# Shaping a minibinder against a DUF6898 protein

Our starting design is a helical minibinder of 94 residues, modelled against a DUF6898 domain-containing protein from Alphaproteobacteria. All structures and binding outcomes here are predictions, and an experiment could tell a different story.

The target sequence: MSDATGSDDGDWEAIIEFRRIGTALQVIAIDPETGREVSMVGDPRLSRHELGRLAAQKLRYVLTKHADQSNG

The starting binder: QLFNFNFSKEERKVIYEYMKSAYREMMELLKKPGKSIEEITKKLIDKYLTGLSDDPELIKKAKKFLNEVYKEFGKDPLTAIDMGYEIAKDLANQ

Modelled complex:
């Protein structure tokens, strides 16, 4: 069964992967340029698009805090 | 704002330990068969967001921190606890 809905906006770059954790989803966001990744627990009642957005937001937070640490 | 808290080192330690406990319990509950997301989130809310009686002053601050994360970031308690744990770790390592 094909799972790819495919065309999202071109502004968002993270690779999103889903895995099940009991009654919730683990949402993994990966920065393809650096290979940095984060994992987030997601509520399956949210859409996959919304879950991906939330995981990408966490990734951006982590990448931004890491860059600040590198500069300091 | 939420991510630029002005906490002392002692407060950061308490918040970190609180969020670590909340995160660990969340993961344990999610792995149990037969519980719905609604049951799990209600239990987490009751324990970590609204069950405040007799809390030490520092634990009260940790609950307030999580409540602020819940209001600002999360679409639900699971996201709030996940993100709160991440922020608390970051604060404790500074």
């Amino acid at each position: 069964m094909s799972d790819a809905t495919g065309s999202d906006d071109g502004d968002w770059e993270a690779i999103i992967e889903f895995r099940r954790i009991g009654t919730a989803l683990q949402v993994i966001a990966i920065d393809p340029e650096t290979g940095r990744e984060v994992s987030m627990v997601g509520d399956p009642r949210l859409s996959r698009h919304e879950l991906g957005r939330l995981a990408a937001q966490k990734l951006r937070y982590v990448l931004t805090k890491h860059a600040d640490q590198s500069n300091g | 704002q939420l991510f630029n808290f002005n906490f002392s080192k002692e407060e950061r330690k308490v918040i970190y330990e609180y969020m670590k406990s909340a995160y660990r319990e969340m993961m344990e509950l999610l792995k149990k068969p037969g519980k719905s997301i609604e049951e799990i989130t209600k239990k987490l809310i009751d324990k970590y967001l609204t069950g405040l009686s007799d809390d030490p002053e520092l634990i009260k601050k940790a609950k307030k921190f999580l409540n602020e994360v819940y209001k600002e970031f999360g679409k639900d308690p699971l996201t709030a606890i996940d993100m709160g744990y991440e922020i608390a770790k970051d604060l404790a390592n500074q």

The binder spans two parts of the target. Met26, Met27 and Leu30 in its first helix and Ile37 in its second meet the target's strands and loops, around Ile21 to Ala24 and Val41 to Arg45. Its fourth helix runs from target Met40 and Val41 to a target helix bearing Lys58, Tyr61 and Val62. Along the way, binder Asp82 forms a hydrogen bond to the Val41 backbone and a salt bridge with Lys58.

At each step, we mutate the binder and compare the result with the best design so far.

## 1. Positions 41 and 86

We begin with p.Thr41Val/p.Glu86Gln, and predicted binding is about the same. Binder Thr41, in the second helix, only grazes target Arg45, and valine makes no lasting contact. In the fourth helix, Gln86 lies against target Lys58, Tyr61 and Val62 just as glutamate does, which suggests that the negative charge is dispensable. We stay with the starting design.

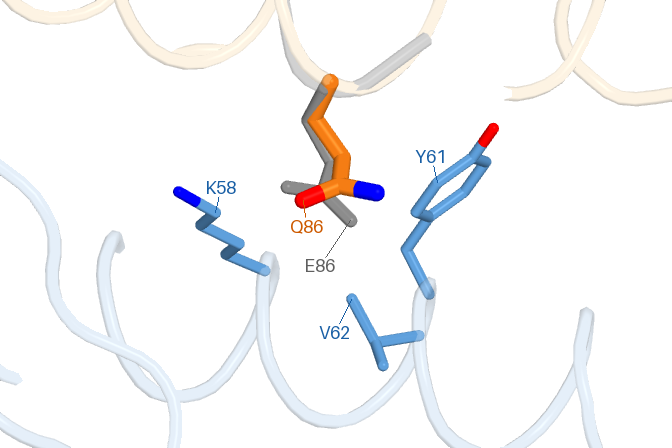
Close-up of p.Glu86Gln with target Lys58, Tyr61 and Val62, showing the old side chain in gray, the new one in orange and the target's residues in blue. The close-ups each come from a single predicted structure, whose polar contacts are dashed; the text goes by what most predictions agree on, which may be fewer bonds.

## 2. Positions 27 and 73

Next, p.Met27Leu/p.Phe73Ile underperforms badly in silico. Before the change, binder Met27 rests on target Ile21 and Val41, and Phe73, in a binder loop, meets target Gln57. Both replacements are hydrophobic but shorter and branched, so they may fit poorly. The model cannot place this binder reliably, leaving no new contacts to inspect, and we discard the pair.

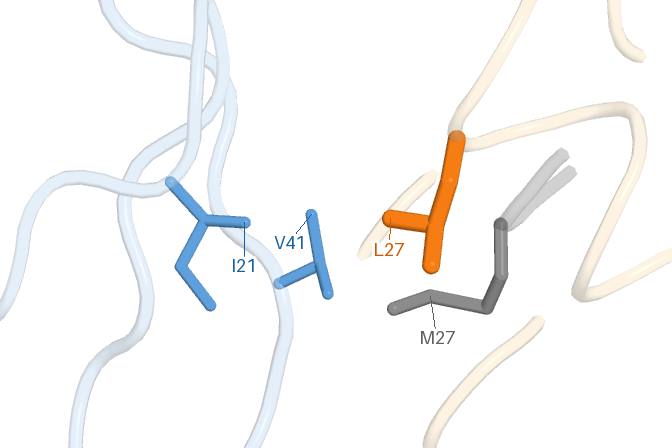
Close-up of p.Met27Leu with target Ile21 and Val41.

## 3. Positions 37 and 79

With p.Ile37Leu/p.Thr79Ile, predicted binding is stronger. Leu37 keeps target Pro44 and Arg45 while trading Ala24 for Thr23. In the fourth helix, Ile79 keeps target Met40 and also reaches Leu54, a greasy pair that plausibly suits isoleucine better than polar threonine. The gain comes even though binder Glu38 loses its salt bridge with target Arg45. Both mutations enter the best design so far.

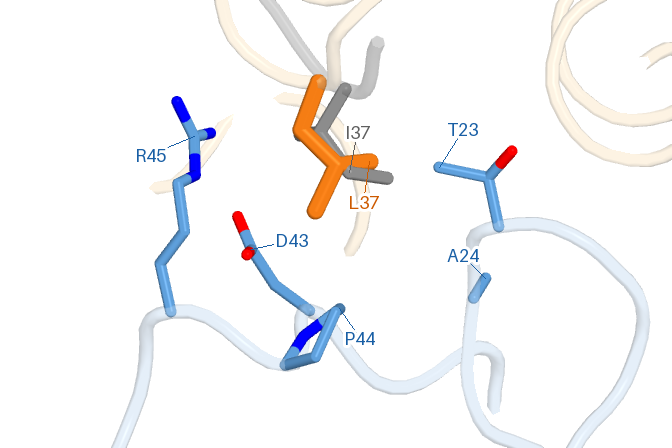
Close-up of p.Ile37Leu with target Thr23, Ala24, Asp43, Pro44 and Arg45.

## 4. Positions 37 and 79

The pair p.Leu37Ala/p.Ile79Thr is less likely to bind, by the model. Alanine gives up target Pro44 and Arg45 and only brushes Thr23 and Asp43, while the restored threonine keeps Met40 but loses Leu54. Hydrophobic bulk seems to matter at one or both positions. We keep Leu37 and Ile79.

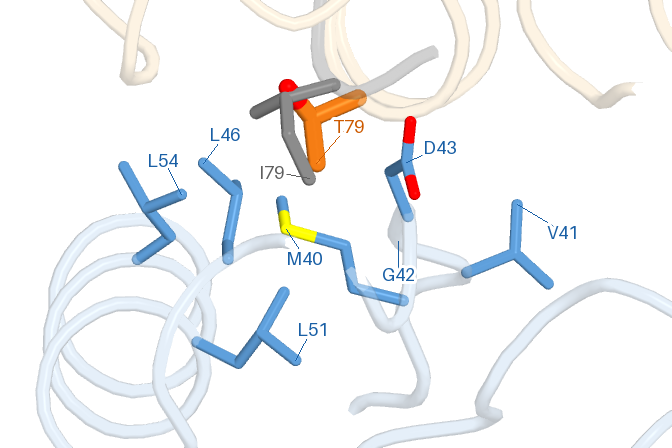
Close-up of p.Ile79Thr with target Met40, Val41, Gly42, Asp43, Leu46, Leu51 and Leu54.

## 5. Positions 30 and 76

Now p.Leu30Ile/p.Asp76His outperforms the best design so far in silico. Ile30 preserves the backbone hydrogen bond with target Thr23 and the contact with Ala24, and adds Gly22. In the binder loop, Asp76 sits close to target Asp43, negative beside negative. Histidine removes that pairing, stays against target Leu46 and forms a hydrogen bond to Glu50. Either closer packing or relief of repulsion could explain the gain, and we carry both mutations forward.

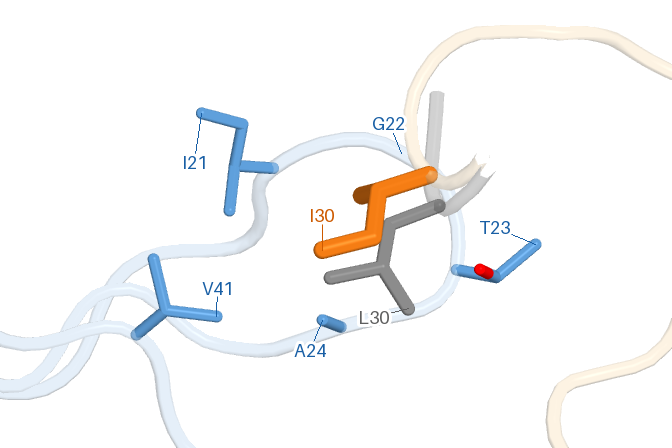
Close-up of p.Leu30Ile with target Ile21, Gly22, Thr23, Ala24 and Val41.

## 6. Positions 3 and 18

Predicted binding is weaker with p.Phe3Tyr/p.Tyr18Lys. Near the binder's N-terminus, Tyr3 gains a contact with target Tyr61 that phenylalanine lacks. Position 18, in the first helix, has no stable target contact either way. The interface does not explain the decline, though losing an aromatic ring might unsettle the binder's own fold. Neither mutation stays.

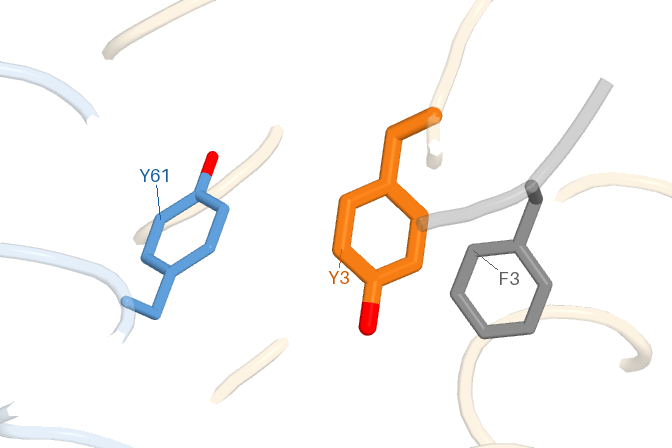
Close-up of p.Phe3Tyr with target Tyr61.

## 7. Positions 72 and 87

The mutations p.Glu72Asp/p.Ile87Val leave predicted binding essentially unchanged. Each removes one carbon. Position 72, in the third helix, still skims target Gln57, and Val87, in the fourth, still meets the ring of target Tyr61. A smaller hydrophobic side chain appears sufficient there, but the best design so far stands.

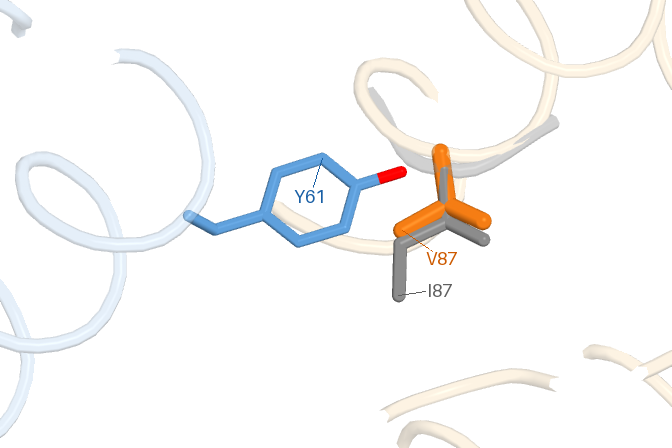
Close-up of p.Ile87Val with target Tyr61.

## 8. Positions 82 and 94

By the model, p.Asp82Glu/p.Gln94Asp is far less likely to bind. Glu82 keeps all of aspartate's target partners: Met40, the Val41 backbone and Lys58. At the binder's C-terminus, a faint contact moves from target Lys65 to Gln69.

Elsewhere, binder Leu37 loses target Pro44, Phe73 loses Leu54, and His76 loses its bond to Glu50, while new contacts form at target Val41 and Tyr61. The longer acid may hold its partners only by shifting the binder. We drop both mutations.

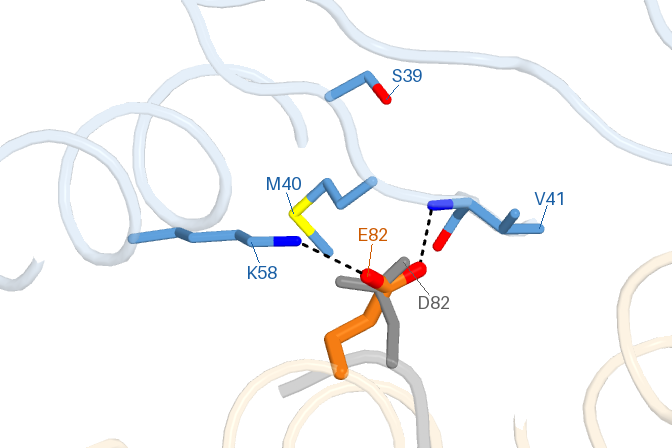
Close-up of p.Asp82Glu with target Ser39, Met40, Val41 and Lys58.

## 9. Positions 73 and 76

Here p.Phe73Tyr/p.His76Gln underperforms in silico. In the best design so far, Phe73 touches both Leu54 and Gln57 on the target helix, whereas tyrosine, with its added hydroxyl, keeps only Gln57. Gln76 stays against target Leu46 but makes no hydrogen bond to Glu50. Either loss could loosen this loop's hold, so Phe73 and His76 remain.

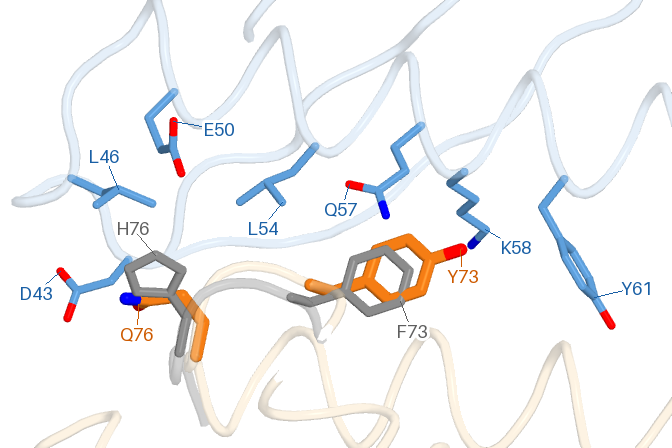
Close-up of p.Phe73Tyr/p.His76Gln with target Asp43, Leu46, Glu50, Leu54, Gln57, Lys58 and Tyr61.

## 10. Positions 73 and 86

With p.Phe73Leu/p.Glu86Gly, the design is about as likely to bind, by the model. Leucine keeps target Leu54 and lets go of Gln57, the reverse of tyrosine, hinting that the hydrophobic partner matters more. Gly86 loses target Lys58 and Val62 and scarcely reaches Tyr61, so the glutamate may contribute less than its contacts suggest. We adopt neither mutation.

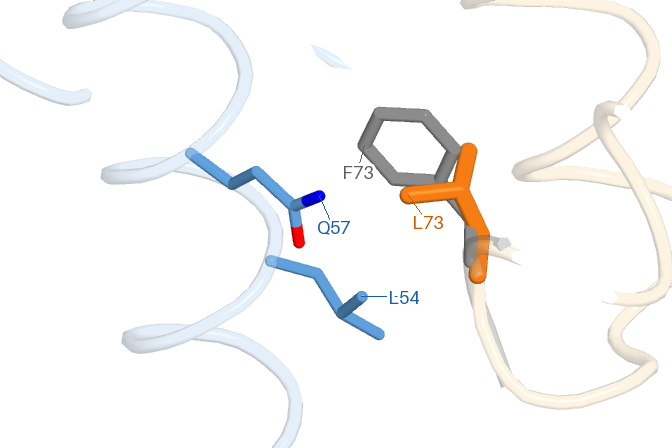
Close-up of p.Phe73Leu with target Leu54 and Gln57.

## 11. Positions 72 and 94

Predicted binding holds level with p.Glu72Gln/p.Gln94Asp. Gln72 turns a passing contact with target Gln57 into a hydrogen bond involving backbone, and Asp94 drifts clear of target Lys65. Because Asp94 is tolerated here, Glu82 becomes the likelier cause of the decline in step 8. The best design so far is unchanged.

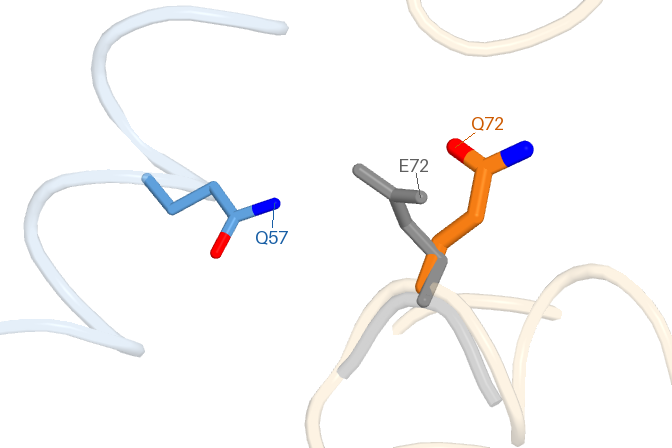
Close-up of p.Glu72Gln with target Gln57.

## 12. Positions 1 and 26

For p.Gln1Met/p.Met26Phe, predicted binding is much weaker. The binder's first residue trades a light touch on target Thr64 for contact with Tyr61, and Phe26 meets target Val41 as methionine does. Despite other new contacts, binder Lys31 loses target Ile21, Leu37 loses Pro44, and Phe73 loses Leu54. A rigid ring at position 26 may push the binder out of register, although Met1 could contribute. We keep neither.

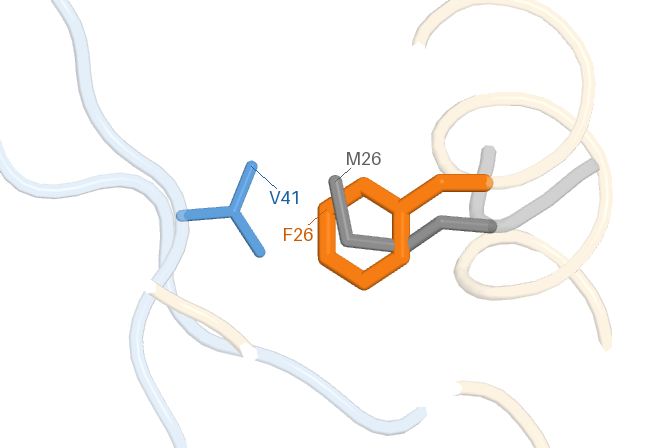
Close-up of p.Met26Phe with target Val41.

## 13. Positions 30 and 38

In silico, p.Ile30Val/p.Glu38Gln performs on a par with the best design so far. Valine loses target Gly22 but retains Ala24 and backbone hydrogen bonding with Thr23. Like isoleucine, it branches at the beta carbon, a shape that may suit this target turn. Position 38 only skirts target Arg45, charged or not. Ile30 and Glu38 stay.

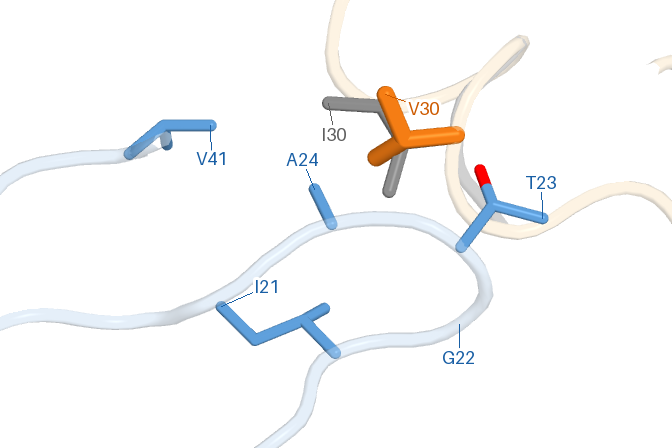
Close-up of p.Ile30Val with target Ile21, Gly22, Thr23, Ala24 and Val41.

## 14. Positions 30 and 72

The combination p.Ile30Leu/p.Glu72Asn is less likely to bind, by the model. Leucine keeps target Ala24 but loses Gly22 and the Thr23 hydrogen bond, although it makes that bond in the starting design. Asn72 gains a backbone hydrogen bond with target Gln57. Since other polar residues at 72 are tolerated, the loss of beta branching at 30 is the more plausible cause. We retain Ile30 and Glu72.

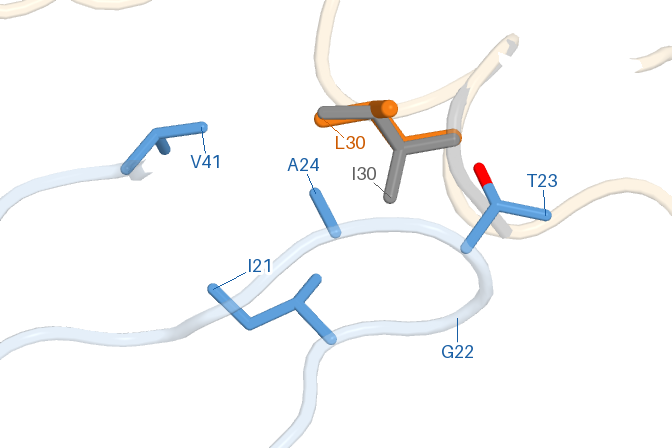
Close-up of p.Ile30Leu with target Ile21, Gly22, Thr23, Ala24 and Val41.

## 15. Positions 31 and 37

With p.Lys31Leu/p.Leu37Lys, predicted binding falls sharply. In the first helix, Leu31 touches target Ile21 just as lysine does. Lys37 keeps target Pro44 but loses Arg45, and a positive side chain is probably unwelcome so near an arginine. The pair is set aside.

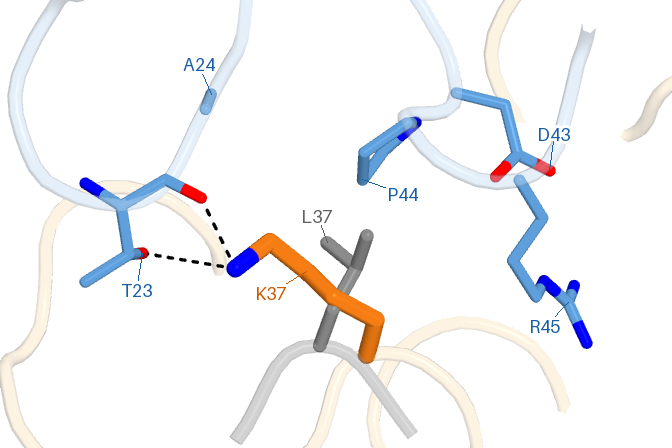
Close-up of p.Leu37Lys with target Thr23, Ala24, Asp43, Pro44 and Arg45.

## 16. Positions 38 and 73

Next comes p.Glu38Trp/p.Phe73Asn, which underperforms by a wide margin in silico. Trp38 finds no lasting partner in place of glutamate's slight contact with target Arg45. Asn73 forms a hydrogen bond to target Gln57 but abandons Leu54, and binder Asp90 stops resting against target Tyr61. A polar bond seems a poor substitute for hydrophobic contact at 73, though tryptophan may share the blame. Neither is kept.

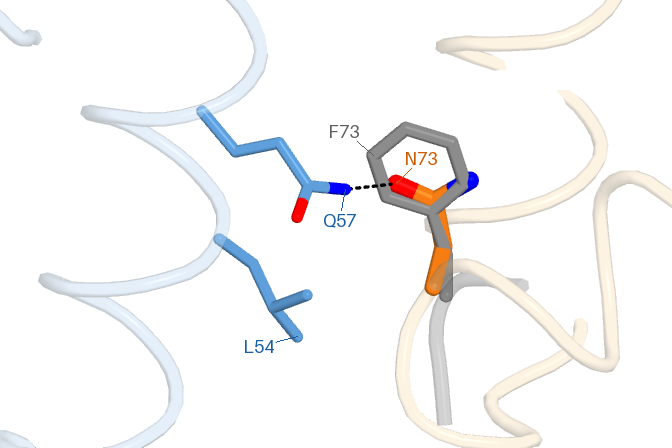
Close-up of p.Phe73Asn with target Leu54 and Gln57.

## 17. Positions 37 and 78

The model finds p.Leu37Lys/p.Leu78Gln much less likely to bind. The original leucines cover target Pro44 and Arg45 from position 37, and target Val41 from position 78 in the fourth helix. Polar replacements plausibly spoil both patches, but the placement is too uncertain to read new contacts. Lys37 also features in the decline at step 15, so we cannot judge Gln78 alone. Both leucines remain.

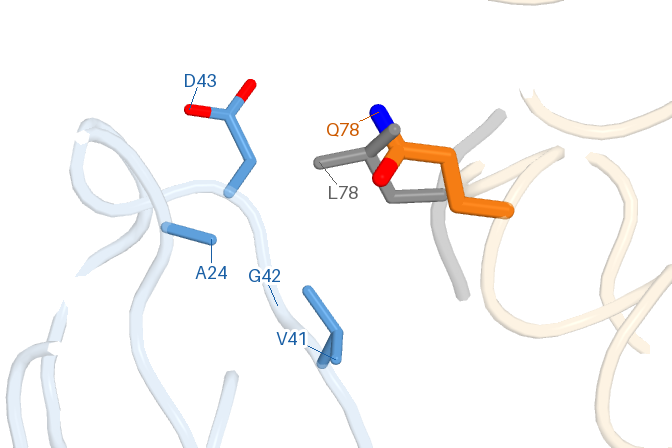
Close-up of p.Leu78Gln with target Ala24, Val41, Gly42 and Asp43.

## 18. Positions 38 and 79

With p.Glu38Arg/p.Ile79Leu, predicted binding is far weaker. Arg38 puts a positive charge near target Arg45. Leu79 touches target Met40 and Leu54, where Ile79 in the best design so far touches only Met40. Meanwhile, binder Phe73 loses Leu54 and His76 loses its bond to target Glu50. Charge repulsion, crowding of the loop by leucine, or both may be responsible, and we discard the pair.

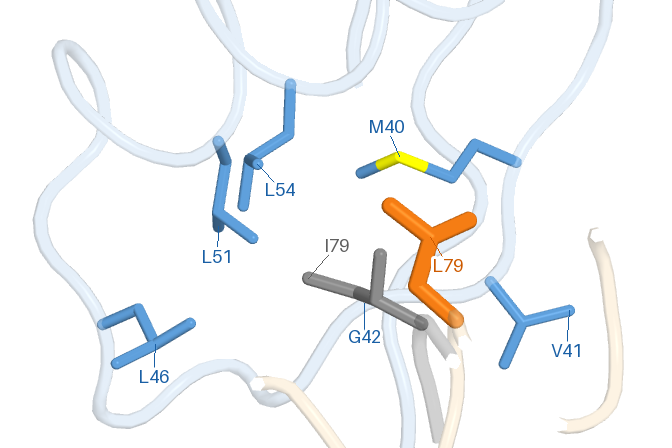
Close-up of p.Ile79Leu with target Met40, Val41, Gly42, Leu46, Leu51 and Leu54.

## What this target wants

The best design overall comes from step 5 and carries p.Leu30Ile/p.Ile37Leu/p.Asp76His/p.Thr79Ile. It far outperforms the starting design in silico, and its interface is predicted with confidence.

The final binder: QLFNFNFSKEERKVIYEYMKSAYREMMELIKKPGKSLEEITKKLIDKYLTGLSDDPELIKKAKKFLNEVYKEFGKHPLIAIDMGYEIAKDLANQ

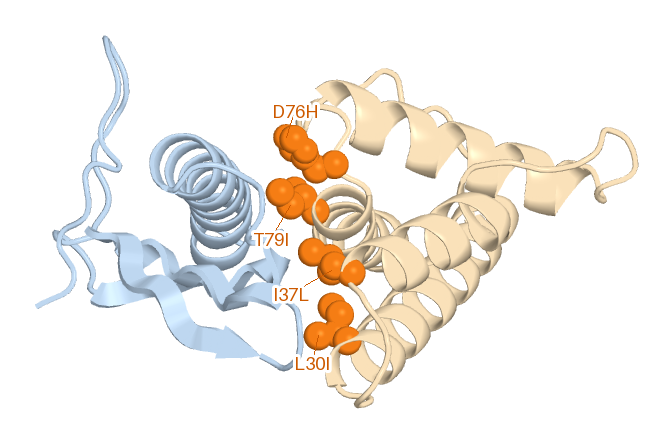
The whole final complex, with the target in pale blue, the binder in pale orange and the side chains that differ from the start as orange spheres.

Because the mutations come in pairs, preferences at single positions are inferences. Along the target's strands and loops, the predictions favor well-fitted hydrophobic side chains. These are methionines at binder positions 26 and 27 for target Val41 and Ile21, isoleucine or valine at 30 for the turn at Thr23, Leu37 for Pro44 and Arg45, Leu78 for Val41, and Ile79 for Met40.

Toward the target's helices, they favor phenylalanine or leucine at binder position 73 against Leu54, histidine at 76 bonding to Glu50, and a short aspartate at 82 linking Lys58 with the Val41 backbone. Binder Met83, Ile87 and Asp90 surround target Tyr61 in the model, while positions 72, 86 and 94 look fairly forgiving.

The predictions argue against positive charge near target Arg45, negative charge beside target Asp43, polar groups at binder position 73, and extra bulk at 26 or 82. Above all, they favor side chains that let both ends of the interface stay seated, since a new contact in one place often comes with losses in another.